Fitting an antibody to the surface of an HPr protein

How can an antibody cover a patch of exposed hydrocarbon and still accommodate the polar groups around it? That was the problem at this site, where methionine, leucine and isoleucine side chains lay among histidine, glutamine, serine and lysine. Nonpolar surfaces favor close burial, whereas polar groups pay for leaving water unless they find new partners.

The target was an HPr family phosphocarrier protein from Pumilibacter, possibly one domain of it: MVFKETAVGRVFTHTDAQQIVGRCMRYDSEITFEMGTKKINGKSLMGVISMALKSDDVVTVIAKGDDQEDALAAAVKMLSAKHPE

The starting binder was an antibody Fv, with these heavy and light variable domains: VH: DVQLQESGPSLVKPSQTLSLTCSVTGDSVTSNVWSWIRKFPGNRLEYMGYVLPRGGTYYNPSLKSRISITRDTSKNQYYLDLNSVTTEDTATYYCANGGLDYWGQGTLVTVSA VL: DIVLTQSPATLSVTPGNSVSLSCRASQSVYNKLHWYQQKSHESPRLLIKAASTLASGIPSRFSGSGSGTDFTLSINSVETEDFGMYFCQQDFGLPLTFGGGTKLEIK

Predicted structure:
Amino acid sequence: MVFKETAVGRVFTHTDAQQIVGRCMRYDSEITFEMGTKKINGKSLMGVISMALKSDDVVTVIAKGDDQEDALAAAVKMLSAKHPE
Amino acid sequence: DVQLQESGPSLVKPSQTLSLTCSVTGDSVTSNVWSWIRKFPGNRLEYMGYVLPRGGTYYNPSLKSRISITRDTSKNQYYLDLNSVTTEDTATYYCANGGLDYWGQGTLVTVSA
Amino acid sequence: DIVLTQSPATLSVTPGNSVSLSCRASQSVYNKLHWYQQKSHESPRLLIKAASTLASGIPSRFSGSGSGTDFTLSINSVETEDFGMYFCQQDFGLPLTFGGGTKLEIK
Repeated sequence: MVFKETAVGRVFTHTDAQQIVGRCMRYDSEITFEMGTKKINGKSLMGVISMALKSDDVVTVIAKGDDQEDALAAAVKMLSAKHPE
Repeated sequence: DVQLQESGPSLVKPSQTLSLTCSVTGDSVTSNVWSWIRKFPGNRLEYMGYVLPRGGTYYNPSLKSRISITRDTSKNQYYLDLNSVTTEDTATYYCANGGLDYWGQGTLVTVSA
Repeated sequence: DIVLTQSPATLSVTPGNSVSLSCRASQSVYNKLHWYQQKSHESPRLLIKAASTLASGIPSRFSGSGSGTDFTLSINSVETEDFGMYFCQQDFGLPLTFGGGTKLEIK
């Protein structure tokens, strides 16, 4: 598995959560977002919404699977982006 | 474990505001996502919206901004306000957690002149 | 909105026989499709999460299958306590949406 810690780039709306979950669903790897004691499935819409992500929250992204490097890079990029895609 | 209980009036007149309370026990209203759902006569279910641990909300666009979901952290309660009701808002109203695995018992609200 | 279409609307079954209930989504929801049972005067009860995972405390005669747009809830050897409404629900997109339900009646 691979992991990387990143700072969240902006306040995540429900639309932002839908976008990151939709992107994560394109990868075969398991994707986990860890913040404090919370471990959230990156492919769970209500899970990601429940994190209430905002600027400078620190999230560890964990990816495990055949495409784990690509999954990690994509999730980190979306979490750290200052602007929606 | 987690328990949810709806309370409020069972009869509301058209054009009034429907106001309901959900009392939460076994969890904190500030530690989870909390939802409102309604079931119309004829068994159609509609997801109405949620409130986040930090107070942010989501509302189903079908409710045309008539909806407000708020909370009182000191009472461990969250609330539904639905403005300008019509007879088409007659339904059983449920509170639930974000994952929809814990539901209240439901409360029937009839909108009638 | 993601539309979930359930069929049949009503299903009559003799206890001991097996049934399958259908849910079709208007677009792929991957495995983000869940099944609920609701008996008269009760709140919905989660049966199956994520298309195929049996919820805690649910009898093994219930099972779910499918992915993408076509999903099935199966009840092997229906018992009299199983009659009531069955709903599918998706949480791939907002708003969360429910199917129109299938009423299971005991012959």

All the structures were computed, and every shift in binding came from a model's assessment of the predicted interface, with nothing measured. Numbering ran sequentially along each chain, without a standard antibody scheme. Residues labelled heavy or light belong to the antibody, and the others to the target.

At the outset, heavy V33 lay against S50, heavy Y50 against M46 and I49, heavy L52 against I49, and heavy Y58 against H14. Light Y30 and light K32 shared M25, while light L94 touched H14, Q18 and L45. Each mutant was built from and compared with the reference, the best design up to that point.

The first mutant combined heavy R54K and heavy Y58H, and was predicted to diminish binding sharply. In CDR-H2, the arginine had sat near the like charge of target K54, and the tyrosine had rested on H14. Lysine kept the positive charge, while histidine offered a smaller, more polar ring. The model could no longer place the antibody with confidence, and neither change could be singled out.

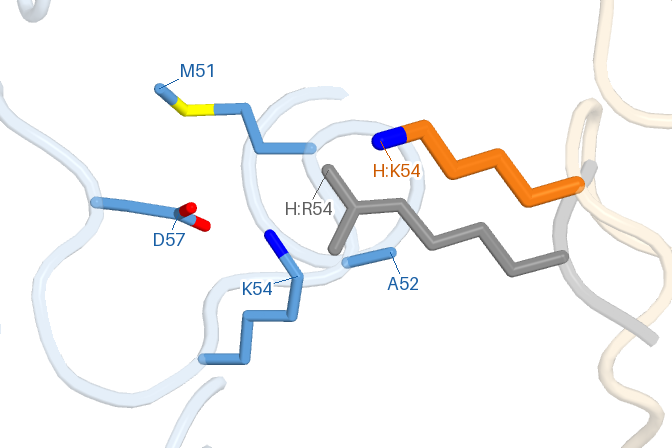
Heavy R54K near target M51, A52, K54 and D57, with the old side chain gray, the new one orange and the target's residues blue. These views use one predicted model apiece and draw its polar contacts as dashes; a bond that most other predictions lack is treated as absent in the text.

Light F92L, in CDR-L3, was predicted to boost binding. The phenylalanine had only grazed M25 and L45, and the leucine did the same. A smaller nonpolar side chain may have fitted this edge more comfortably, but the contacts did not explain the gain. This mutant became the reference.

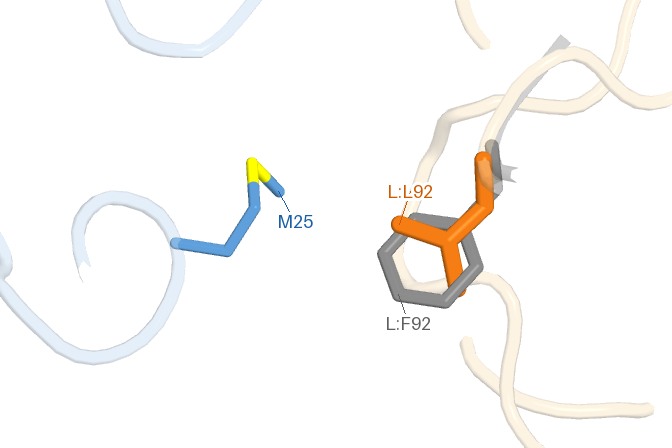
Light F92L beside target M25.

With light K32S, in CDR-L1, predicted binding fell steeply. The lysine had done two jobs, lying against M25 and K43 while donating a hydrogen bond to the backbone of K43. The serine mutant had no reliable placement. Serine was probably too short either to cover that surface or to reach the backbone.

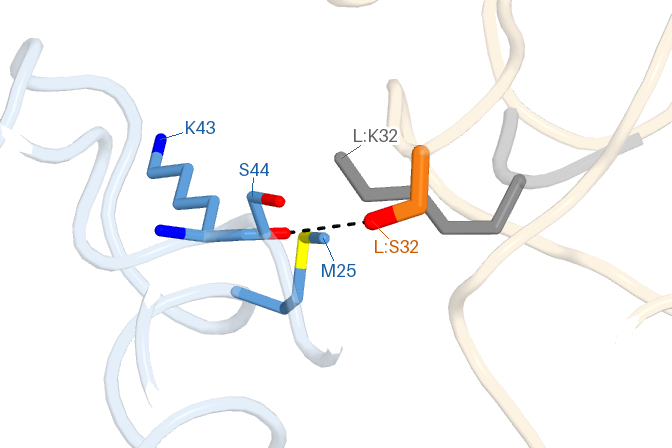
Light K32S with target M25, K43 and S44.

Heavy Y58L was predicted to diminish binding greatly. Tyrosine had presented a broad, flat ring to H14, and with leucine the model found no convincing complex. Since leucine is amply hydrophobic, this suggested that the ring's shape, its reach or its hydroxyl mattered here.

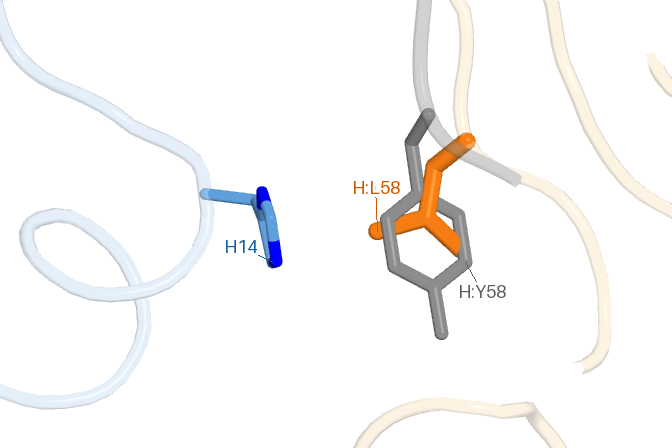
Heavy Y58L next to target H14.

Pairing heavy Y58H with light G93T lowered predicted binding. The histidine still lay against H14, as the tyrosine had, and added a hydrogen bond to it. The threonine, like the glycine before it, just brushed Q18 and L45. A new hydrogen bond was thus no guarantee of improvement, though the pair left open which change was responsible.

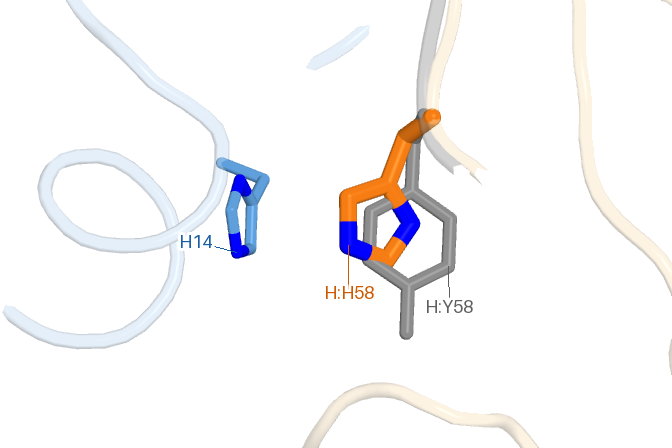
Heavy Y58H and target H14.

Heavy R54I together with light L94Q brought a large drop in predicted binding. Isoleucine removed the positive charge near target K54. Glutamine put a polar amide in place of a leucine that, in this reference, nestled against H14, Q18 and L45 and hydrogen-bonded to Q18 through its own backbone. No trustworthy arrangement emerged, so the two effects could not be separated.

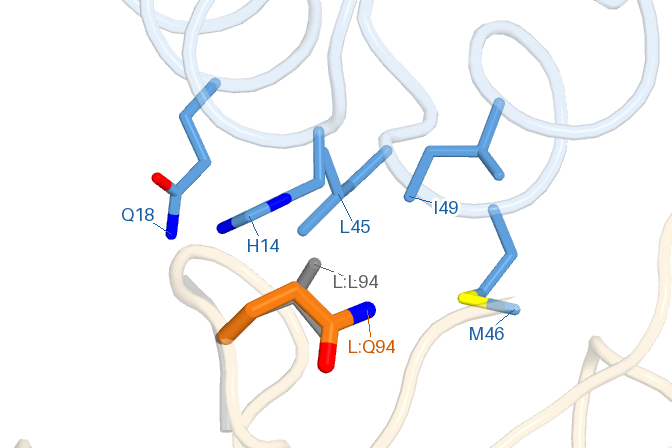
Light L94Q among target H14, Q18, L45, M46 and I49.

Light L94V was predicted to diminish binding severely. Valine kept the contact with H14 and the backbone hydrogen bond to Q18, but no longer packed against Q18 or L45. Elsewhere, light L96 picked up M46, and light K32 lost its packing on K43. Valine is just one carbon smaller than leucine and branches closer to the backbone, so it apparently could not reach far enough to fill the space.

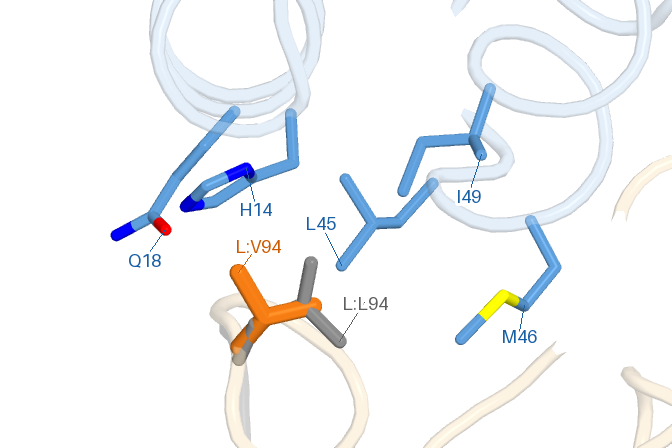
Light L94V with target H14, Q18, L45, M46 and I49.

Heavy Y58H, now alone, cut predicted binding drastically. Where tyrosine had rested on H14, histidine left the model unsure how the proteins met. This change could therefore have accounted for the first mutant's result by itself. It had fared less badly alongside light G93T, which hinted at compensation that the threonine's faint contacts did not explain.

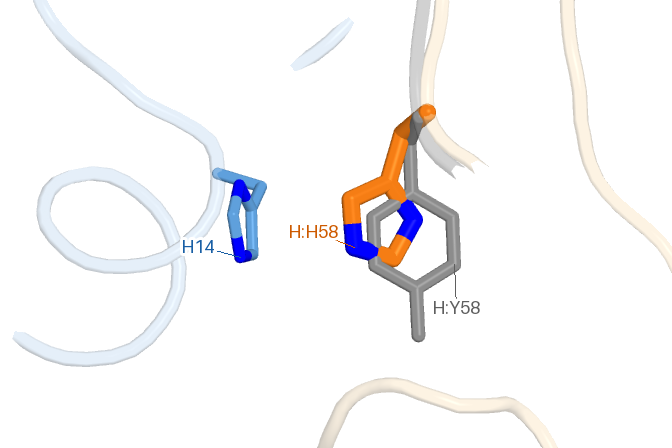
Heavy Y58H beside target H14.

For light L94Q on its own, the prediction was a major loss of binding. The leucine's contacts with H14, Q18 and L45 gave way to a complex too uncertain to interpret. Glutamine had the length, but burying its amide against L45 was probably costly. The earlier double mutant consequently said little about heavy R54I.

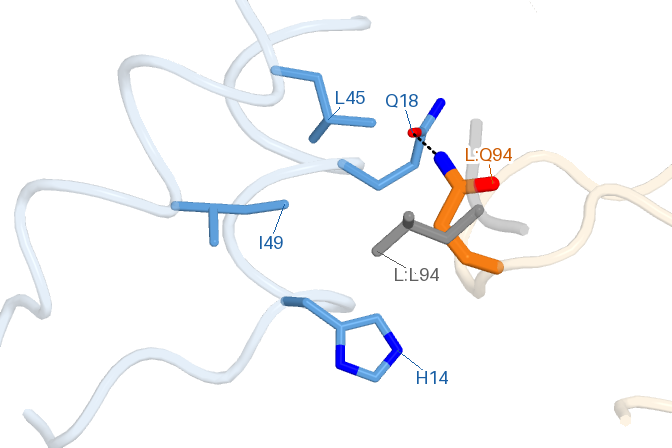
Light L94Q facing target H14, Q18, L45 and I49.

Light Y30R, in CDR-L1, was predicted to diminish binding. Arginine preserved the tyrosine's contact with M25 and added a hydrogen bond to that residue's backbone. However, heavy V33 came away from M46, which it had touched in this reference, and light L94 stopped packing on Q18. An aromatic face may have suited the methionine better, or the new bond may have drawn the antibody out of position.

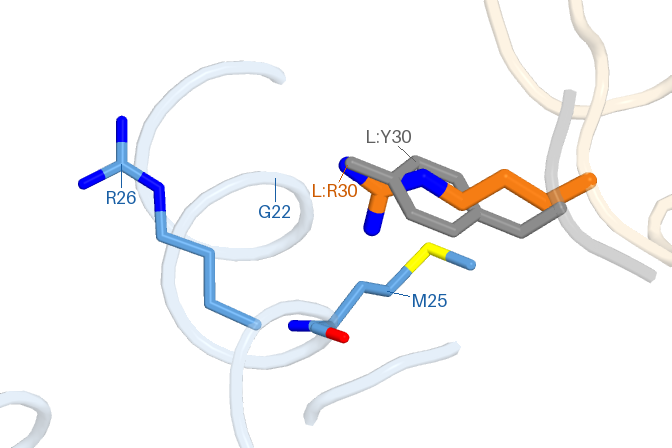
Light Y30R near target G22, M25 and R26.

Heavy G98Q, in CDR-H3, left predicted binding about the same. Glycine had been in marginal contact with M46, and glutamine skimmed M46, G47 and S50 without settling against any. There seemed to be room for a side chain here, but little for this one to gain, and the glycine stayed.

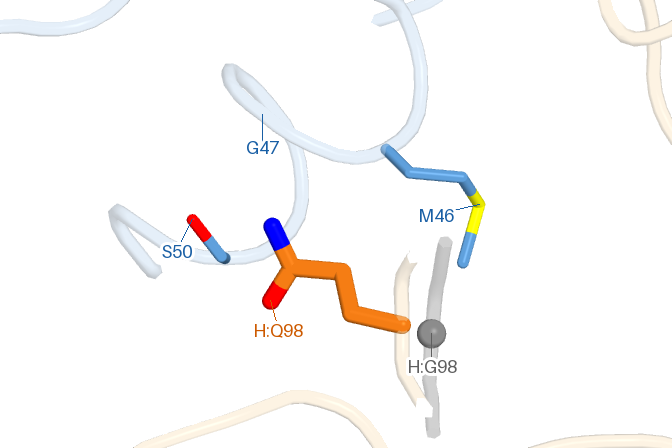
Heavy G98Q alongside target M46, G47 and S50.

Light L92M also made no appreciable difference to predicted binding. The longer, flexible methionine lay against V21 and M25, where leucine had only skirted M25 and L45. Meanwhile heavy V33 lost its contact with M46, so gain and loss may have cancelled. The reference kept its leucine.

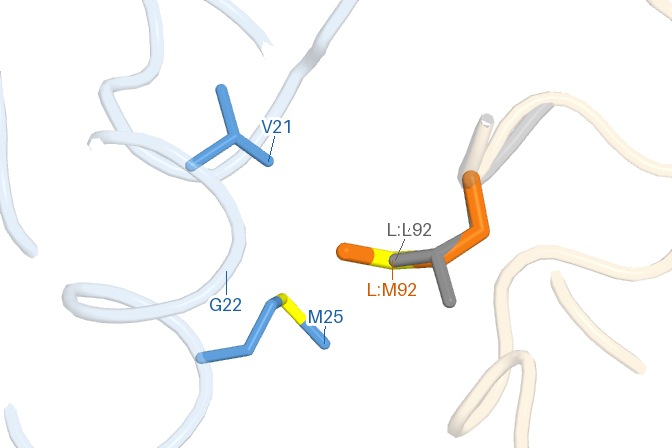
Light L92M with target V21, G22 and M25.

The combination of heavy Y58R and light D91T was predicted to diminish binding markedly. It exchanged the ring on H14 for a flexible cation and removed a CDR-L3 carboxylate that had scarcely reached L45. The model gave no dependable structure for the pair. The result fitted a preference for tyrosine at heavy position 58, but the threonine could also have contributed.

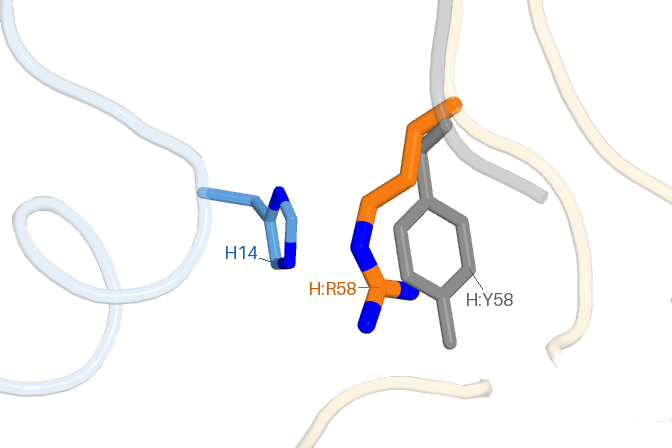
Heavy Y58R next to target H14.

Light L94F reduced predicted binding. Phenylalanine retained H14, L45 and the backbone hydrogen bond to Q18, and extended to M46 and I49, but gave up the leucine's packing on Q18. The loss was milder than with valine or glutamine. Taken together, these mutants suggested a space that needed nonpolar bulk and matched leucine's shape best.

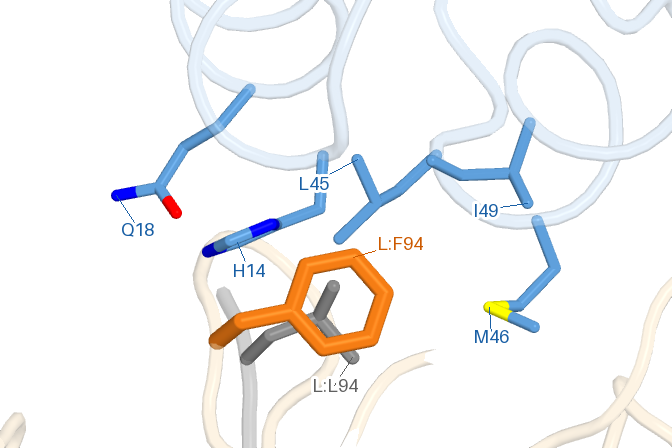
Light L94F among target H14, Q18, L45, M46 and I49.

Heavy L52M and light K32R, made together, were predicted to boost binding. In CDR-H2, methionine lay against target A52, whereas leucine had touched I49. Heavy V33 gained a contact with I49, and heavy P53 settled against S50 and A52. The light-chain arginine kept the lysine's contact with M25 and its hydrogen bond to the K43 backbone, though not its packing on K43. Unlike serine, arginine preserved a long arm ending in a hydrogen-bond donor. Closer seating of the heavy chain may have helped, but neither change was tested alone. Both passed into the new reference.

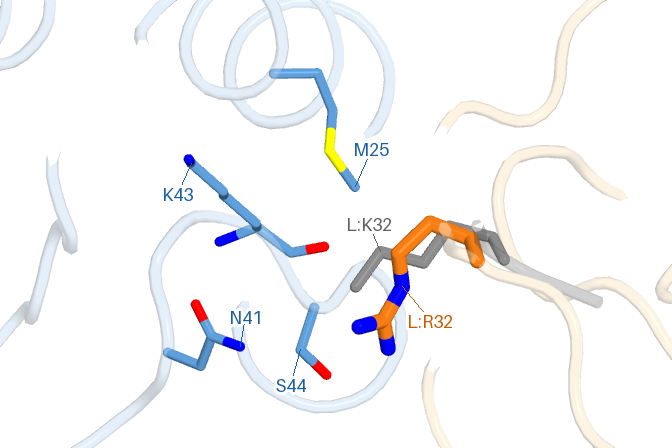
Light K32R with target M25, N41, K43 and S44.

Heavy R54G raised predicted binding. By now the arginine was lying against target A52 and K54 and hydrogen-bonding to the A52 backbone, while still close to the like charge of K54. Glycine made no persistent contact at all, yet heavy M52 gained I49 and light R32 gained S44. Relief of repulsion, or a more pliable loop, may have outweighed the lost contacts. The earlier lysine and isoleucine could not settle this, because each had accompanied a change that was damaging alone. The glycine was kept.

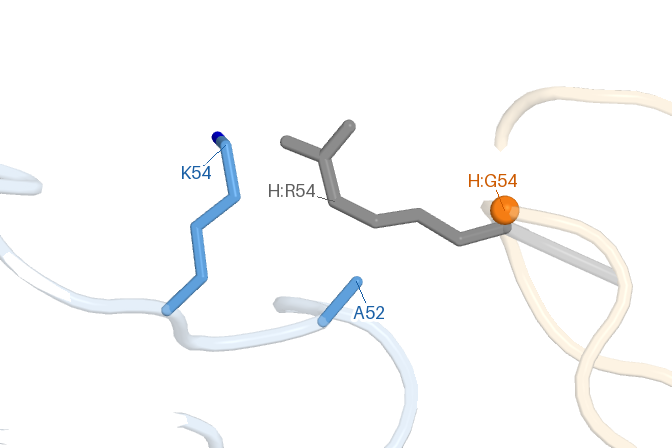
Heavy R54G near target A52 and K54.

That last mutant was the best overall, carrying heavy L52M and R54G with light K32R and F92L. Its interface was modelled with confidence, and it was predicted to bind far better than the starting antibody.

Its sequences were: VH: DVQLQESGPSLVKPSQTLSLTCSVTGDSVTSNVWSWIRKFPGNRLEYMGYVMPGGGTYYNPSLKSRISITRDTSKNQYYLDLNSVTTEDTATYYCANGGLDYWGQGTLVTVSA VL: DIVLTQSPATLSVTPGNSVSLSCRASQSVYNRLHWYQQKSHESPRLLIKAASTLASGIPSRFSGSGSGTDFTLSINSVETEDFGMYFCQQDLGLPLTFGGGTKLEIK

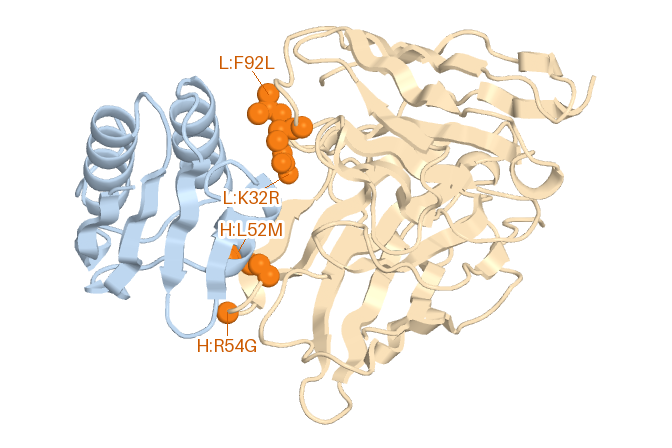
The whole final complex, with the target pale blue, the antibody pale orange and the side chains that differ from the start as orange spheres.

What, then, did this target want? The predictions favored a closely fitted nonpolar cover with a few well-placed hydrogen bonds. On the light chain, that meant leucine at position 94 against H14, Q18 and L45, with its backbone bonded to Q18, and a long donor, lysine or arginine, at position 32 to cross M25 and reach the K43 backbone. Light Y30 and a leucine or methionine at light position 92 completed the cover of M25. On the heavy chain, the predictions favored tyrosine at position 58 against H14 and glycine over arginine at position 54. Heavy V33, Y50, M52 and P53, with light L96, covered the stretch from M46 to A52, and the heavy S31 backbone bonded to K38, though none of these was tested by a single change.

The predictions argued against shortening light position 32 to serine, making light position 94 smaller, bulkier or polar, giving up the tyrosines at heavy 58 and light 30, and probably placing positive charge beside target K54. Throughout, an extra contact or hydrogen bond appeared to count for less than how well the whole interface fitted.